The target was a LytTR family DNA-binding domain-containing protein from Lactobacillaceae.

Target sequence: MAEKQNEAAAYHRENLFSYKIGPRFFSLPLKEVVYLYTEKENPGHINLLAVTRKVTFPGNLNALEAQYPMLFRCDKSYLVNLSNIANYDSKTRSLSFIDGSEAKVSFRKSRELVAKLKQMM

Starting minibinder sequence: DEASRLRIRVIRVQARFILENAAPEERRRLRRLLRERMRGLREMSPAELAAISDEFSRIRLRVFKEKLLAEAQ

Modelled complex:
């Protein structure tokens, strides 16, 4: 029986976000991911916003949410890195990120978001 | 280059939110700390910029969490 990938190797890779465009493999530190989002006009594709790059790649937000449990699904179209939040305004449900951009949190997710933010640290 | 410019922008945005969310009694101390750490950003290597960004992220999250907990009171 072939030895399976060990947990130590898997945990080392937990610090990376990885994606593919065709045959090419790309990665970046997970802490640099700001958010991922989808657009109705480009189905089957994920837009990544990171500290040092902006890219689009084929993918599915449900699959990415399952693969990266530290990312938060604040809305049907958005998967965000709570470690890169700069502010949250509960009156408008607006998240501000460290790149100066903003996203809305769906009403249903707002209570869970606040709980997760308080839990972090 | 472009990556360094984006990272410098991130560092500056982080400093802004740290000060906006800081408790009044911490604000002067944090302003001085952040200014000192931000001296010469344009001359820093990518590794140095990443280290500053990591340091600012730790401060930002602490200050933001303290603000959230205070607002829940």

Every structure and every effect described here came from computational prediction, and none was measured.

Step 1 paired two binder mutations, R7E and F64P. R7, in the first helix, had formed a salt bridge with target E32 and rested on V51, while F64, in the third, lay against target I85, N87, Y88 and L117. Grafting both onto the starting design greatly loosened its predicted grip, and they were dropped. No reliable complex emerged. Either could have been responsible: glutamate could repel E32, and proline both removes the ring and disrupts helices.

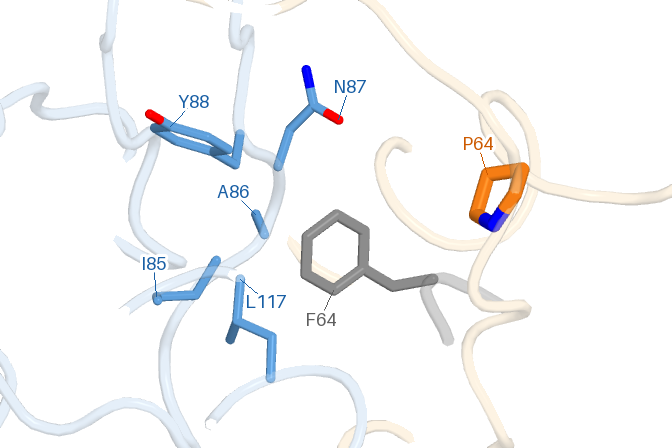
F64P laid onto the earlier pose near target I85, N87, Y88 and L117, with the old side chain gray, the new one orange and target residues blue. Throughout, dashed lines are the polar contacts of just the one model drawn; the text counts only contacts that most of the models share.

Step 2 combined R62E and K67R in the binder's third helix. R62 had no stable partner, whereas K67 hydrogen-bonded to target N87. Introducing the pair sharply lowered predicted binding, so the starting design remained the current lead. The binder could not be placed with confidence, leaving the charge reversal and the bulkier basic group both under suspicion.

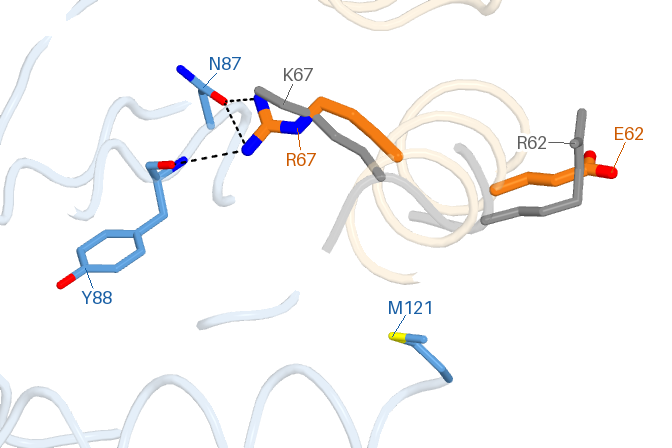
K67R and R62E with target N87, Y88 and M121.

Step 3 tried L6K in the first helix, where leucine had leaned on target T52. With this mutation, the current lead was outperformed as a predicted binder, and K6 was carried forward. Lysine still touched T52, so the contacts did not explain the gain. Its long chain may have preserved the packing while offering water a more agreeable tip.

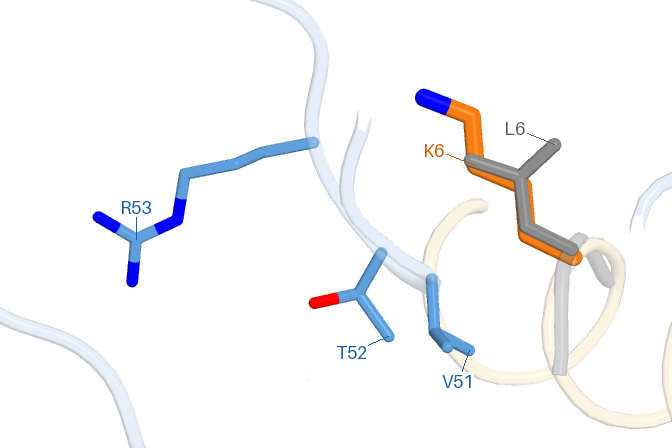
L6K beside target V51, T52 and R53.

Step 4 made D1S at the binder's N-terminus, where aspartate had no lasting contact with the target. In a word, the prediction was worse, and D1 stayed. Serine made no lasting contact either, so the interface offered no explanation.

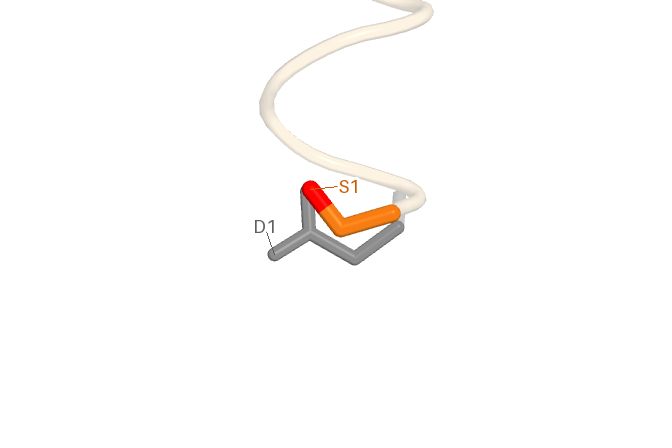
D1S, with no target residue near enough to be drawn.

Step 5 tested R7N, replacing the arginine that bridged to target E32 and packed against V51. The mutation was predicted to be strongly affinity-reducing and was discarded. Asparagine only grazed V51, the salt bridge was gone, and binder L61 lost its contact with target S83. The side chain was probably too short to span this gap.

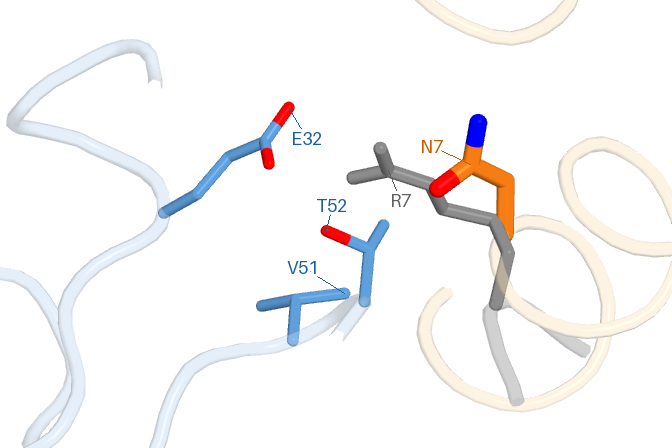
R7N near target E32, V51 and T52.

Step 6 introduced R60L in the third helix. R60 had hydrogen-bonded to the backbone of target S83 and I85 while lying against A86 and I98. The computed verdict for binding was severe impairment, and R60 was retained. The variant had no dependable docked position. Arginine can donate hydrogen bonds to several backbone carbonyls at once, which a leucine side chain cannot do, and that was the likely deficit.

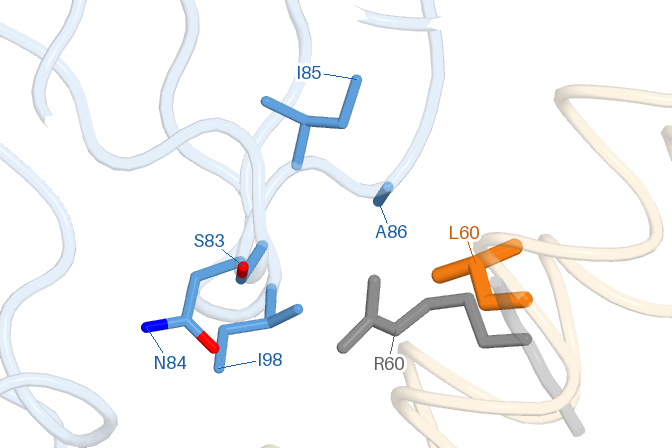
R60L among target S83, N84, I85, A86 and I98.

Step 7 joined L61I with F64N. L61 had touched target S83, and F64 had covered I85, N87, Y88 and L117. Grafting these onto the current lead weakened its modelled hold drastically, and neither was kept. No trustworthy pose was found. A small polar residue in place of the broad ring was a plausible cause, but isoleucine, which favors helices less than leucine does, could have contributed.

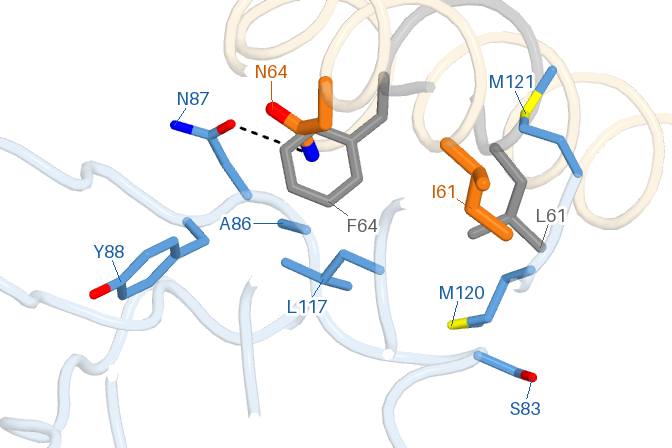
F64N and L61I with target S83, N87, Y88, L117 and M121.

Step 8 placed A50E in the third helix, where alanine had made no consistent target contact. Introducing it raised predicted binding, and E50 joined K6 in the current lead. The glutamate formed a salt bridge with target K31, already the partner of binder D54. It also came close to the like-charged target E32, but the new attraction apparently outweighed that repulsion.

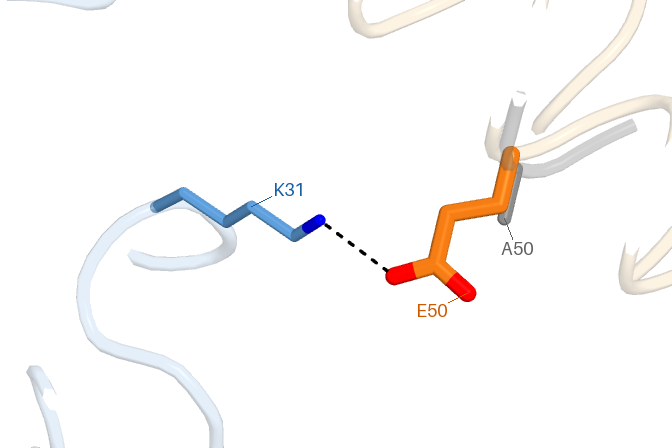
A50E beside target K31.

Step 9 tried R7Y, again changing the arginine that engaged target E32 and V51. The variant roughly matched the current lead as a predicted binder and was not adopted. Tyrosine hydrogen-bonded to E32 and packed against both V51 and T52, while binder L68 picked up target K118. Broader packing and a neutral hydrogen bond seemed to compensate for the salt bridge.

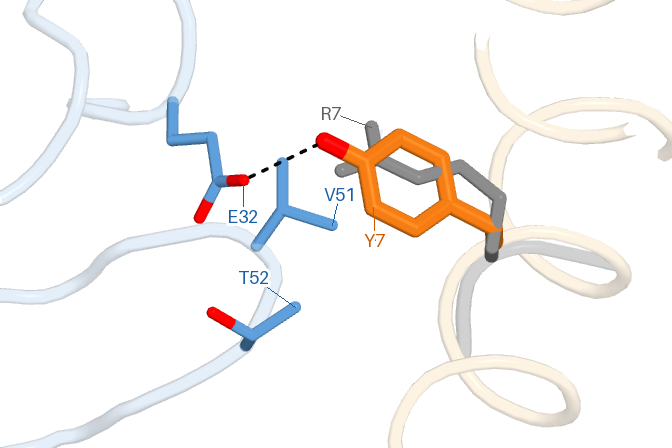
R7Y against target E32, V51 and T52.

Step 10 combined A3T and K67L. A3, early in the first helix, had only brushed target T52, and K67 had hydrogen-bonded to N87. The prediction could be summed up as much worse, and both were set aside. The complex could not be modelled confidently. Leucine could not supply the bond to N87, and both failed pairs involving K67 pointed toward that lysine, although neither isolated it.

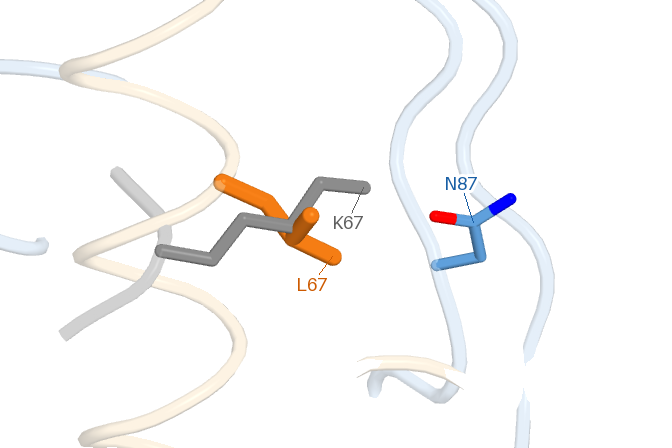
K67L beside target N87.

Step 11 made F17L in the first helix, where the ring had spread over target A86, N87 and S96. This was computed to be heavily affinity-reducing, so F17 stayed. Leucine touched A86 and I98 instead. Binder L61 gained target M120, but binder K6 lost T52 and binder V10 lost V51 and I98. The smaller side chain apparently changed how the whole helix sat.

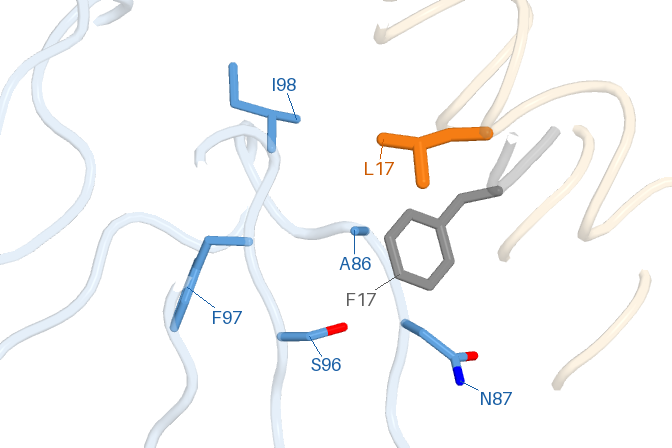
F17L near target A86, N87, S96 and I98.

Step 12 paired L68F and L69Q near the end of the third helix, where the leucines had rested on target L117 and K118, respectively. The predicted verdict was impairment, and the current lead stood. F68 still met L117, but Q69 had no steady partner. Lost packing against the hydrocarbon stem of K118 may have mattered, though a poorer fit of the ring was also possible.

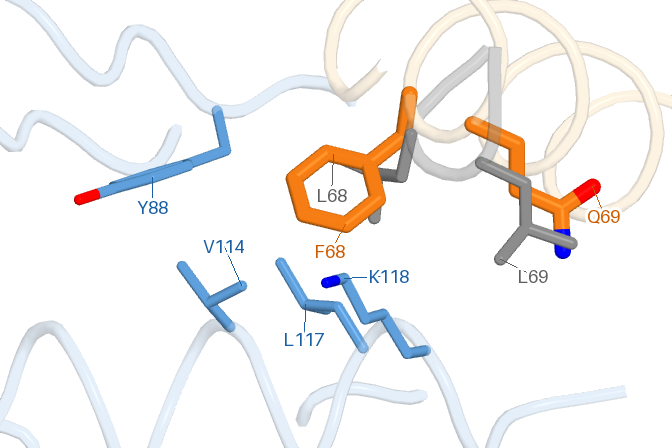
L68F and L69Q with target Y88, V114, L117 and K118.

Step 13 tested V13A in the first helix, where valine had packed against target I98. Grafting it onto the current lead markedly loosened the predicted grip, and it was rejected. Alanine scarcely reached I98, and binder F17 traded target N87 and S96 for I98. Binder K6 gained a hydrogen bond to the T52 backbone, and binder E50 no longer lay near target E32, but neither made up the loss. Valine probably filled a space that kept its neighbor F17 properly seated.

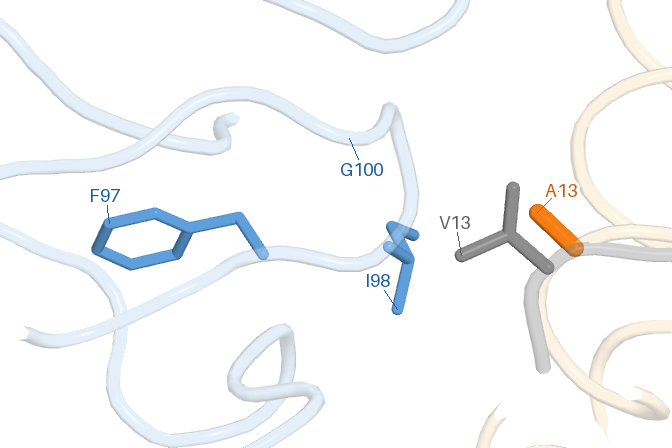
V13A near target F97, I98 and G100.

Step 14 put R7I in place of the arginine contacting target E32 and V51. Introducing it lowered predicted binding steeply, so R7 remained. Isoleucine held no stable contact with the target. Together with the asparagine result, this suggested that a compact side chain fell short here, whether polar or hydrophobic.

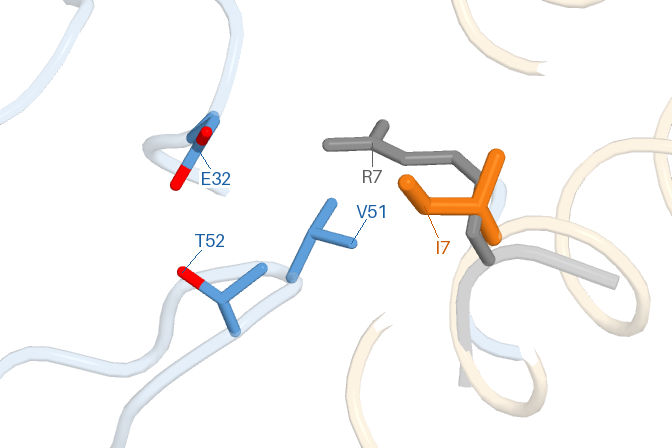
R7I near target E32, V51 and T52.

Step 15 combined R7Y with L61Q. R7 had engaged target E32 and V51, and L61 had packed against target S83 and M121. The pair outperformed the current lead in predicted binding, and both mutations were carried forward. Y7 again hydrogen-bonded to E32 and covered V51 and T52. Q61 hydrogen-bonded to the S83 backbone, and binder N21 gained a bond to target N87. Since R7Y alone had been neutral on the same lead, the gain probably came from glutamine satisfying a backbone polar group, by itself or in concert with tyrosine.

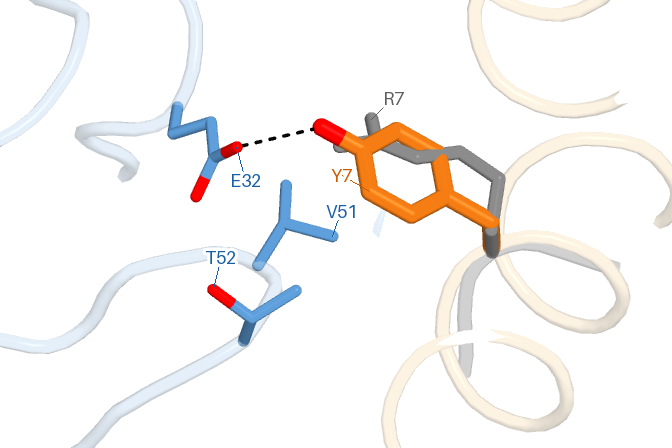
R7Y beside target E32, V51 and T52.

Step 16 tried Y7W, replacing the tyrosine that bonded to target E32 and lay on V51 and T52. In a word, the prediction was neutral, and Y7 was kept. Tryptophan packed against all three without the hydrogen bond, and binder K65 gained a bond to the backbone of target K118. Reach and contact area seemed to matter more at position 7 than any particular bond to E32.

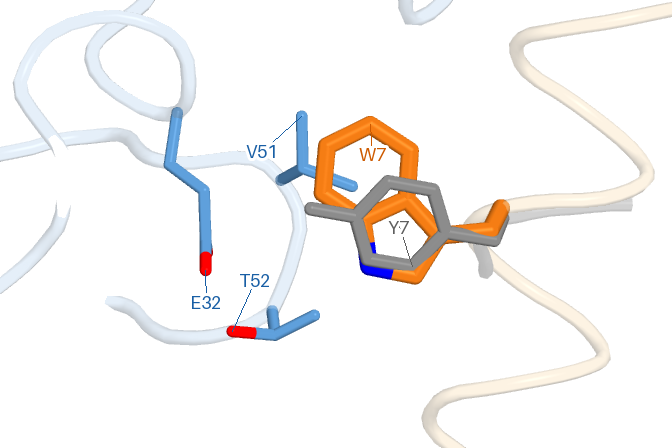
Y7W against target E32, V51 and T52.

Step 17 applied F17L to the updated lead, in which F17 still covered target A86, N87 and S96. It was predicted to be strongly affinity-reducing and was dropped. Leucine again settled on A86 and I98. Binder N21 lost its bond to the A86 backbone, binder V13 lost I98 and binder V10 lost D99, while K6, N21 and R60 of the binder found new contacts. A similar outcome in two backgrounds suggested that the flat ring helped position the helix.

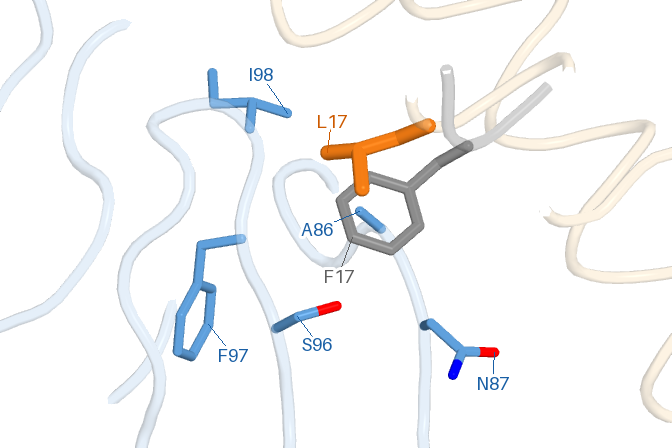
F17L with target A86, N87, S96 and I98.

Step 18 made R9Q in the first helix, where arginine had hydrogen-bonded to the backbone of target D99. The computed verdict for binding was essentially no change, and R9 stayed. Glutamine had no regular contact with the target, so the original bond probably contributed little, as is common where water competes for the same groups.

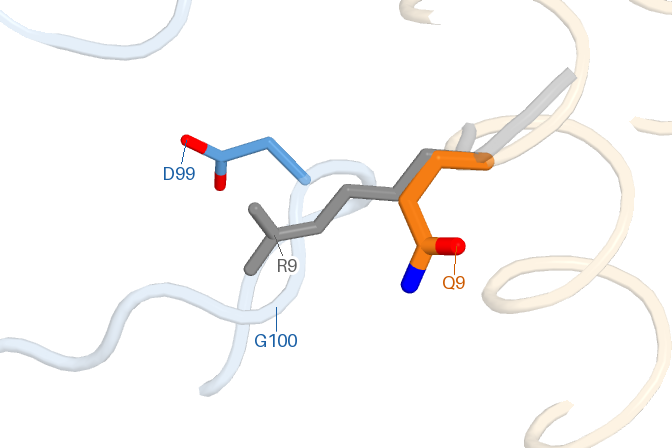
R9Q near target D99 and G100.

Step 19 tested L68Q, where leucine had packed against target L117 and K118. Grafting it onto the current lead greatly weakened the predicted grip, and L68 was retained. Glutamine left both partners and only skimmed target Y88. This patch apparently needed a nonpolar side chain, consistent with phenylalanine having kept the L117 contact earlier.

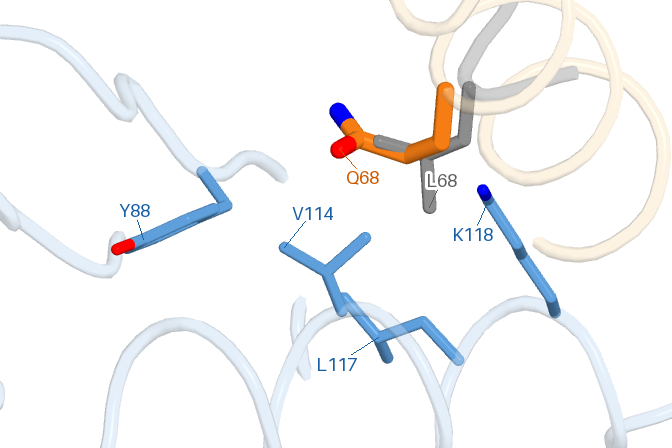
L68Q near target Y88, V114, L117 and K118.

The best design overall was the lead from step 15, carrying L6K, R7Y, A50E and L61Q. It was predicted to bind far better than the starting design, with a confidently modelled interface.

Final sequence: DEASRKYIRVIRVQARFILENAAPEERRRLRRLLRERMRGLREMSPAELEAISDEFSRIRQRVFKEKLLAEAQ

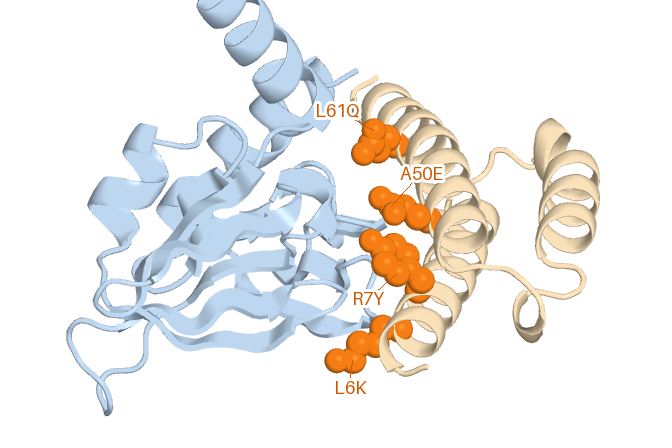
The whole final complex, with the target pale blue, the binder pale orange and the side chains changed from the start as orange spheres.

The predictions favored a binder that packed two helices against the target and matched its nearby polar groups. In the first helix, they favored V13 against target I98 and the F17 ring over target A86, N87 and S96. Position 7 needed a long or aromatic side chain, such as arginine, tyrosine or tryptophan, to reach target E32 and V51. Lysine was preferred to leucine at position 6, while position 9 tolerated glutamine.

In the third helix, they favored R60 bonding to the backbone of target S83 and I85, glutamate at 50 facing target K31, and leucine at 68 against target L117 and K118. Q61, F64, K67 and L69 also belonged to the preferred binder, though these positions were only changed in pairs. The changes to avoid, by these predictions, were smaller side chains at binder positions 13 and 17, compact ones at 7, the loss of hydrogen-bond donors at 60 and a polar residue at 68.